Side-chain preferences of a minibinder against an actinomycete alpha/beta hydrolase

A surface that mixes nonpolar patches with charged side chains poses a chemical problem, because a binder must cover the former without leaving the latter cut off from water or a polar partner. A largely helical site on an alpha/beta hydrolase from Actinomycetes presented this problem to a 67-residue minibinder. All structures and binding outcomes described here were computed, and none was measured.

Target sequence: MAHSWGGFVGPLVAERAKAAALVLVTAMIPSPAETPADWWARTGHATSGIDDEYELYLHDVPRELGERVLAHDRALAEKMDMDRAYYEPWPLAAWPEVPTRYLLCRDDRFFTPEFVRRHVKERLGIVPDEMPGSHMVMLSRPGELADYLARVLPAG

Starting binder: GPPGLADILFVSSGLTPEEVKELLEELKEDYDDVQISIVNVDDIKNEHLDEEFKELLSPFIEKLRSR

In silico complex, binder last:
């Protein structure tokens, strides 16, 4: 499973690991040689005008848990090499030959269903599966996400 | 950008625990600014994750293991 920014890394790991399947969960889908900066410019992603990170990503997550998540994310952001991360071309020449599924989160206010359906169709030519939940669905609906993954992933 | 607790989770029946560990180490060198989690279906022990990551995701990981 690759979530959010993990869409840039998930295909690399799937190819190196010879993964049996790749599941994208409300994730970004890069193209060959595309930087993250290019991705934002080319997809035309527009914010909803929501400034509050909690309301944007975590609105269906219990408050205590969501605040710990934001604190953890801010601590990681302080260690980021933005030049390396934002301007590094995506290294794959094509999407890996791995069965790929995409799961859209219907209550995601950042990667909205309308954006995701267009993005997934344009980049992968597939129709996403759908479930309720915010951007942080693994926190708000952990059982439903686990059930989905059990249905769509090979028995291990 | 958006919060990244579990940017990657892979399900693979072909990976050994040692292969998972090697991939995590390699990816952390290349992508240290991205949260990367690799969970093999055959070994759902998350000993390779930081303690805060394990605690924040424990309800999801426990539900996934029960499947």
């Amino acid at each position: 499973m690759a979530h959010s920014w993990g869409g840039f890394v998930g295909p690399l790991v799937a190819e190196r690991a010879k993964a049996a399947a790749l599941v994208l969960v409300t994730a970004m889908i890069p193209s060959p040689a595309e930087t993250p900066a290019d991705w934002w410019a080319r997809t035309g992603h527009a914010t909803s005008g929501i400034d509050d990170e909690y309301e944007l990503y975590l609105h269906d997550v219990p408050r205590e848990l969501g605040e710990r998540v934001l604190a953890h994310d801010r601590a990681l952001a302080e260690k980021m090499d933005m030049d390396r991360a934002y301007y590094e071309p995506w290294p794959l020449a094509a999407w890996p030959e791995v069965p790929t599924r995409y799961l859209l989160c219907r209550d995601d206010r950042f990667f909205t269903p309308e954006f995701v359906r267009r993005h997934v169709k344009e980049r992968l030519g597939i129709v996403p599966d759908e479930m309720p939940g915010s951007h942080m669905v693994m926190l708000s609906r952990p059982g439903e996400l686990a059930d989905y993954l059990a249905r769509v992933l090979p028995a291990g | 950008g958006p919060p990244g607790l579990a940017d990657i989770l892979f399900v693979s029946s072909g990976l050994t625990p040692e292969e998972v560990k090697e991939l995590l180490e390699e990816l952390k060198e290349d992508y240290d600014d991205v949260q990367i989690s690799i969970v093999n279906v055959d070994d759902i022990k998350n000993e390779h994750l930081d303690e805060e990551f394990k605690e924040l995701l424990s309800p999801f990981i426990e539900k996934l293991r029960s499947r």

Each variant was compared with its parent, the best design up to that point. The first edit, L23I, altered a leucine in the binder's first helix that lay against target R16 and A17. Grafting it onto the starting design greatly improved the predicted grip. The isoleucine touched target V13 and R16, and binder E22 gained a salt bridge to that arginine. The branched side chain may have fitted this helical surface better, and the edit was carried forward.

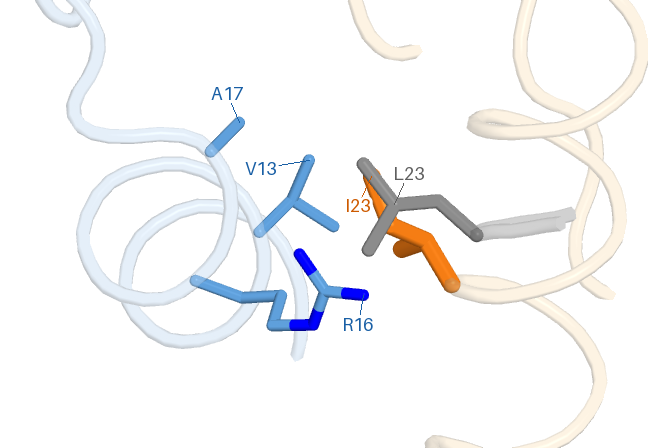
L23I beside target V13, R16 and A17, with the old side chain gray, the new one orange and target residues blue. Here and below, any dashes link polar atoms that lie close in one sampled model; the text counts only contacts that most of the models share.

D33N changed a loop aspartate that sat near the like charge of target D81 and hydrogen-bonded to the backbone of target R84 and A85. Following this edit, the binder was predicted to bind much more weakly. The asparagine bonded to the backbone of target D81 instead, suggesting that the original bonds were worth more than relief from repulsion.

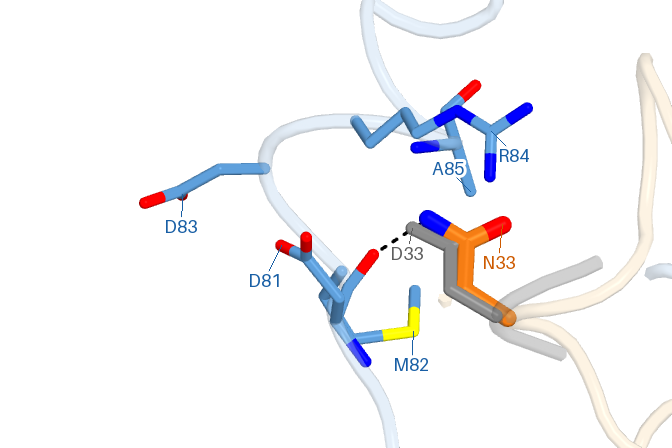
D33N beside target D81, R84 and A85.

Y31I replaced a loop tyrosine that rested on target V9, L12 and E88. This variant was modelled as a far worse binder than the parent. No reliable bound arrangement emerged, so the isoleucine's contacts were unknown, but it plausibly could not span the surface covered by the ring.

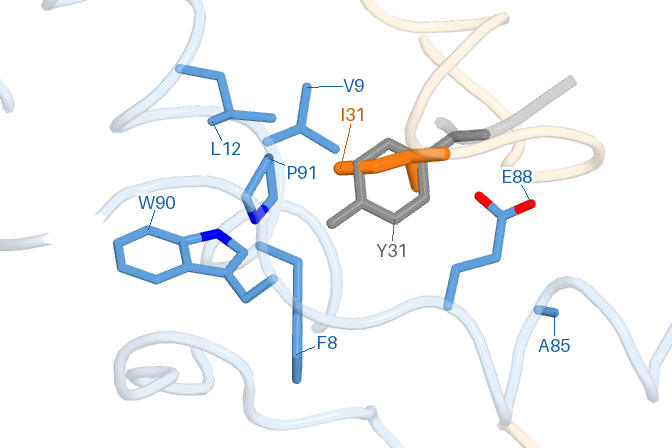
Y31I beside target V9, L12 and E88.

I8L altered a first-strand residue with no consistent target contact in the parent. Predicted binding was greatly diminished. The leucine reached target A2 and V9, while binder E22 lost its salt bridge and binder D30 left target E88. Accommodating the leucine may have displaced the first helix.

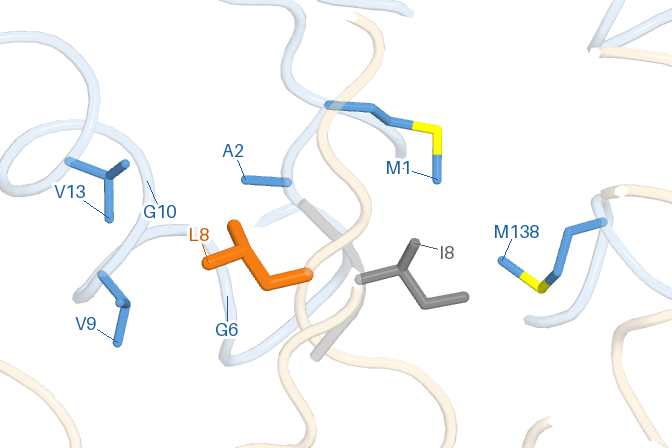
I8L beside target A2 and V9.

K63E reversed the charge of a second-helix residue touching target G143. Its effect on predicted binding was favorable. The glutamate met target P142 as well, and binder R67 gained contact with target A146 and D147. A negative charge may have suited the start of this target helix, and the edit was retained.

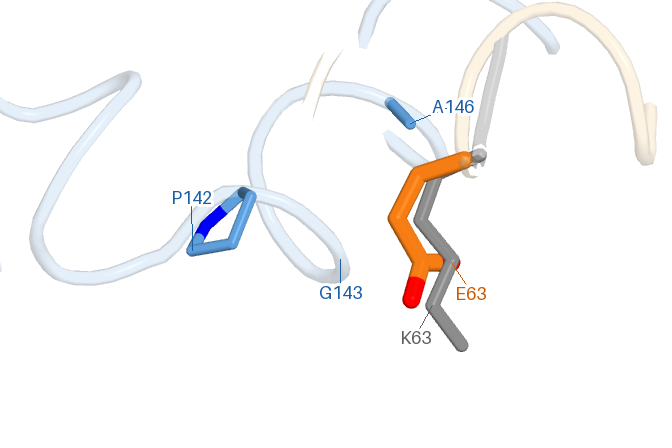
K63E beside target P142, G143 and A146.

P2W replaced a proline in the binder's opening loop that nestled among target W5, Y57 and F110. In the predictions, the edit seemed strongly unfavorable to binding. Of those partners, the tryptophan kept only Y57, probably because it was too bulky for the space between the rings.

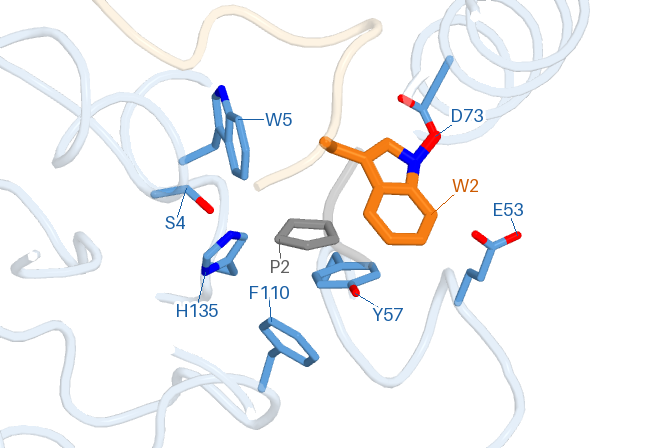
P2W beside target W5, Y57 and F110.

F10V and D30I were introduced together. Binder F10, in the first strand, only grazed target M1, while binder D30, in the first helix, lay against target P91 and the like-charged E88. Adding the pair improved the parent's predicted grip. The valine met target V9, the isoleucine kept both of the aspartate's neighbors, and the backbone of binder A6 gained a hydrogen bond to target D73. Better strand packing or reduced repulsion could have been responsible, but neither edit was tested alone. Both were carried forward.

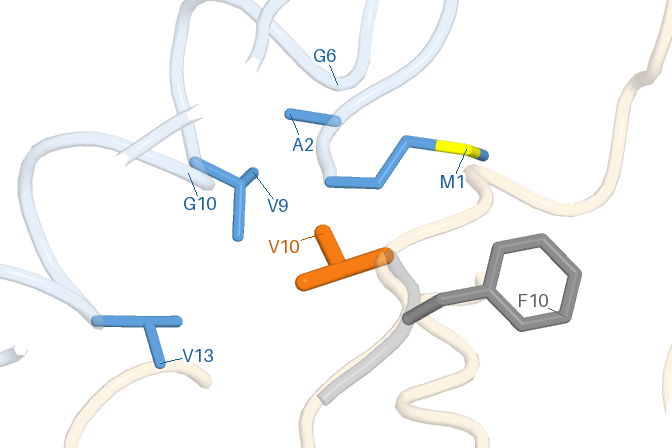
F10V beside target M1 and V9, with the old binder laid onto the new pose.

L56V shortened a second-helix leucine that contacted target R68, V69 and H72. After this edit, the binder was expected to bind more weakly. The valine lost target H72 but added target L65 and L139. Those additions apparently did not compensate for the leucine's reach, although contacts also shifted elsewhere.

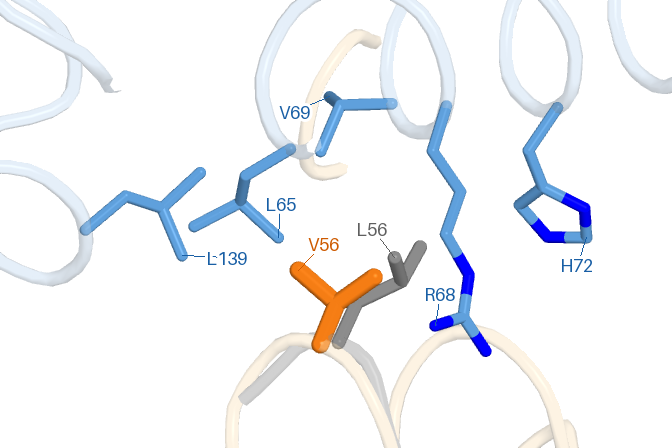
L56V beside target L65, R68, V69, H72 and L139.

L15F enlarged a loop residue that scarcely reached target A17. The variant was a worse predicted binder than the parent. The ring settled against that alanine, but binder P3 and A6 lost contact with target F110 and L76, respectively, so the local gain may have cost packing in the opening loop.

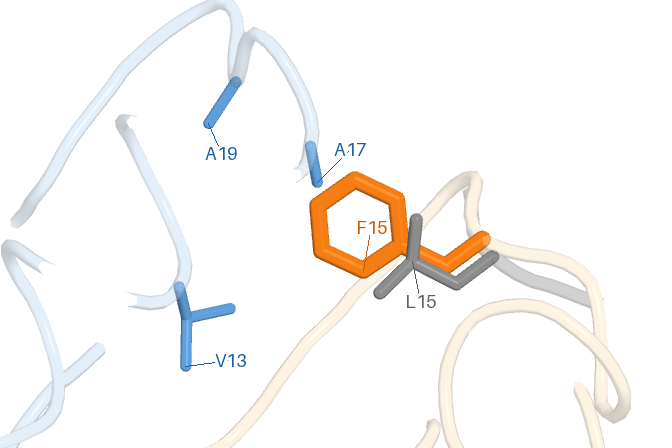
L15F beside target V13, A17 and A19.

D33L replaced the loop aspartate bonded to the backbone of target R84 and A85. Modelled binding was diminished. The leucine touched only target D81, with which it shared a backbone hydrogen bond. As with asparagine, losing the aspartate's bonds was the likely cost.

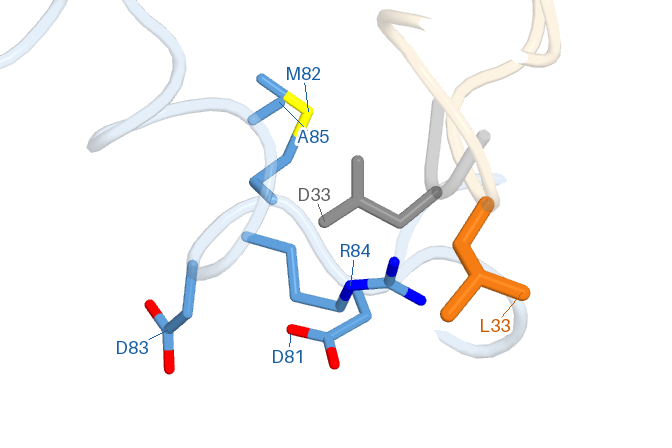
D33L beside target D81, R84 and A85.

D7L and E52S changed a loop aspartate lying on target L76 and a second-helix glutamate lying on target H72. Their joint effect on predicted binding was strongly detrimental. The leucine moved to target M138 and made a backbone hydrogen bond with target H3, while the serine hardly reached target H72. The opening loop also lost contacts with target W5, F110 and D73. That rearrangement may have mattered, but the edits' contributions could not be separated.

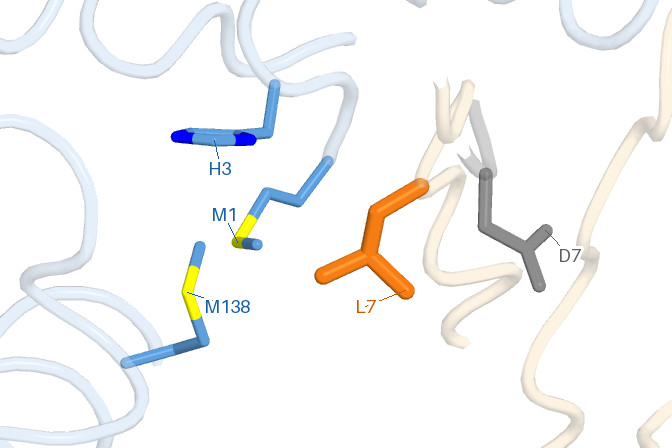
D7L beside target M1, H3 and M138, with the old binder laid onto the new pose.

V11S was paired with L56V. Binder V11, in the first strand, lay against target M1 and shared a backbone hydrogen bond with it, while binder L56 touched target R68, V69 and H72. The combination appeared unfavorable to computed binding. The serine held no stable contact, and the new valine again missed target H72. Because L56V alone had also fared worse, the cost of V11S remained uncertain.

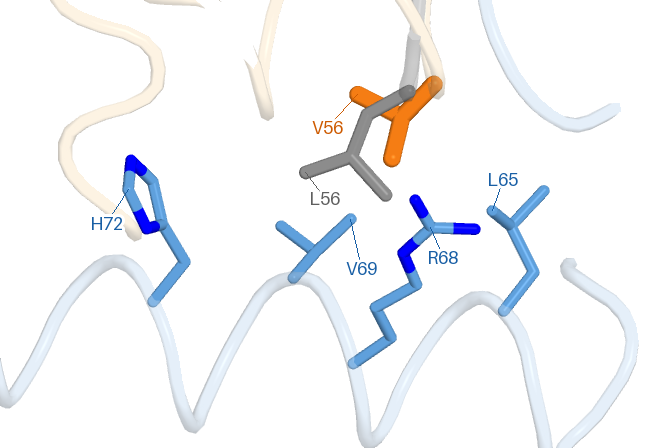
L56V beside target L65, R68, V69 and H72.

I30V and E63H altered one residue in each helix, the first touching target E88 and P91 and the second target P142 and G143. Grafting them onto the parent left its predicted grip about the same. The valine kept only target P91, while the histidine kept both of the glutamate's partners, suggesting that a negative charge was not essential there. Neither edit was retained.

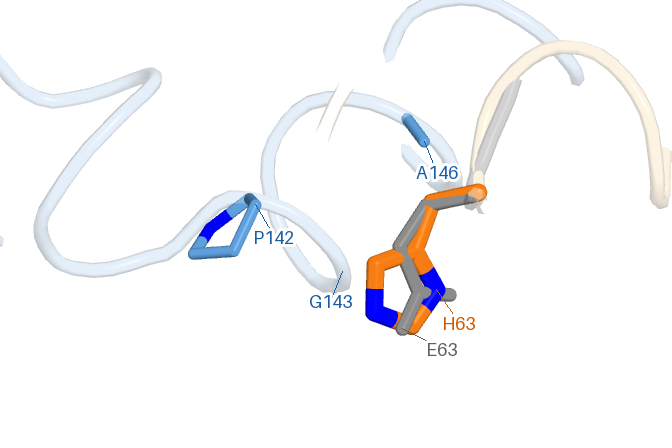
E63H beside target P142, G143 and A146.

L9P replaced a first-strand leucine that contacted target M1, H3 and M138. Following the edit, predicted binding was weaker. A backbone hydrogen bond to target H3 survived, but the side-chain packing disappeared, which probably explained the decline.

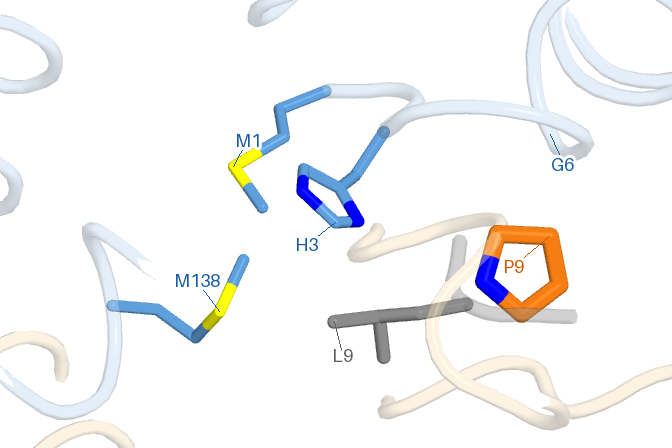
L9P beside target M1, H3 and M138.

L56S put a small polar residue in place of the helical leucine on target R68, V69 and H72. This variant was computed to be a worse binder than the parent. The serine merely brushed target L65, V69 and L139. Together with the valine result, this suggested a need for a longer nonpolar side chain.

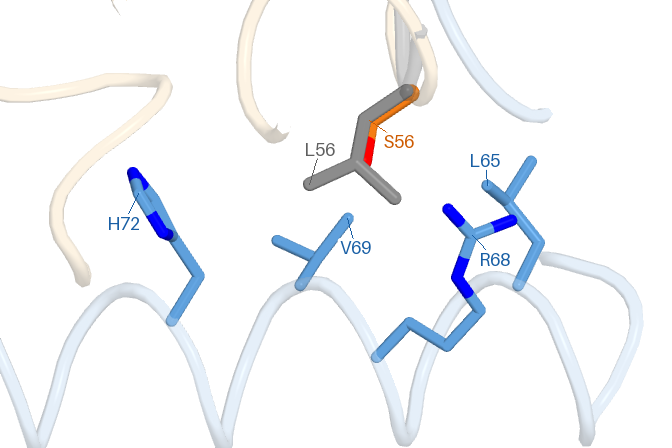
L56S beside target L65, R68, V69 and H72.

L5F and D7N changed opening-loop residues that touched target M136 and L76, respectively. Predicted binding was roughly preserved. The phenylalanine only skimmed target W5 and D73, and the asparagine stayed on target L76. Both positions seemed tolerant of these edits, unless their effects cancelled, and the parent was kept.

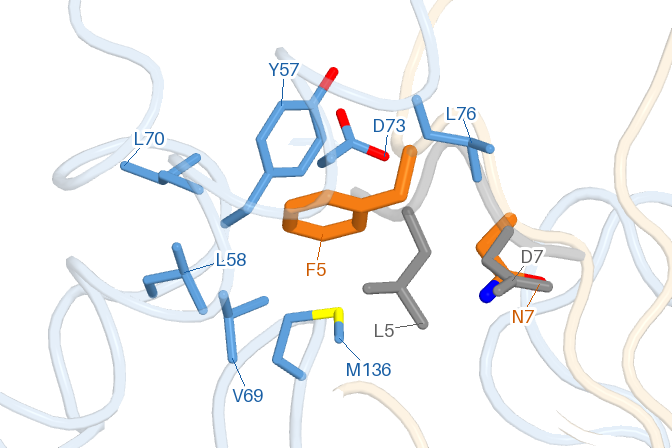
L5F and D7N beside target D73, L76 and M136.

E26M replaced a first-helix glutamate that formed a salt bridge with target R16. Its effect on predicted binding was about neutral. The methionine still lay against the arginine, although the bridge was gone and binder I23 no longer touched it. Packing, or the remaining bridge from binder E22, may have sufficed. The edit was not retained.

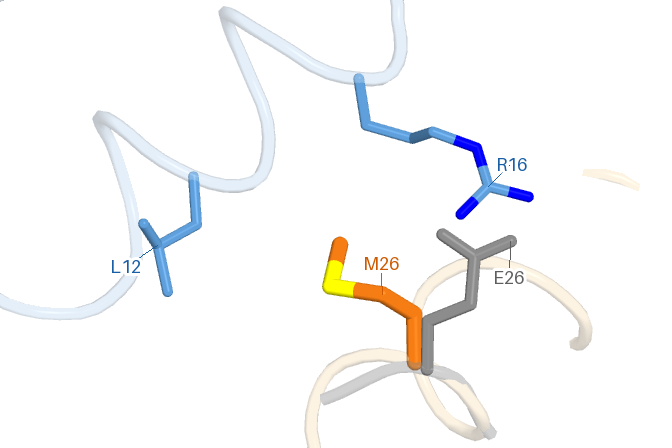
E26M beside target L12 and R16.

The best design overall carried L23I, K63E, F10V and D30I. It was predicted to bind far better than the starting design, and its interface was modelled with confidence.

Final binder: GPPGLADILVVSSGLTPEEVKEILEELKEIYDDVQISIVNVDDIKNEHLDEEFKELLSPFIEELRSR

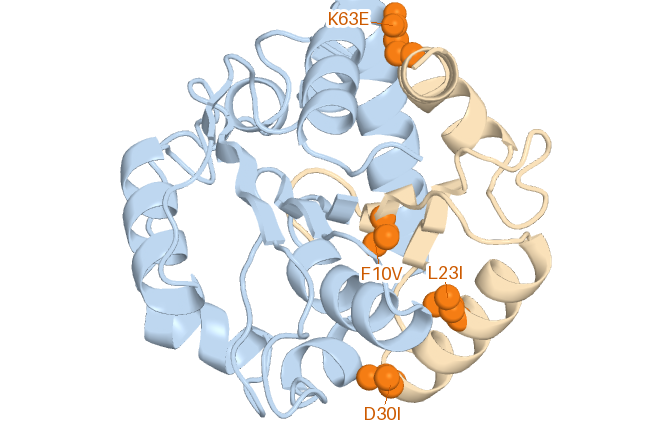
The final complex, with the target pale blue, the binder pale orange and side chains that differ from the start as orange spheres.

Taken together, the predictions favored nonpolar side chains of particular shapes. On the binder, these were isoleucine at 23 against target V13 and R16, a compact proline at 2 beside target W5, and leucines at 9 and 56 long enough to reach target M138 and H72, respectively. They also favored the tyrosine ring at 31 over target V9, and aspartate at 33 bonded to the target backbone despite a nearby like charge. Valine at 10 and isoleucine at 30 were favored as a pair, and glutamate was preferred to lysine at 63, whereas the salt bridge from 26 appeared dispensable.

The predictions argued against large aromatic residues at binder positions 2 and 15, leucine at 8, shorter side chains at 9, 31 and 56, and asparagine or leucine at 33. A new local contact was no assurance of better predicted binding when contacts elsewhere were lost.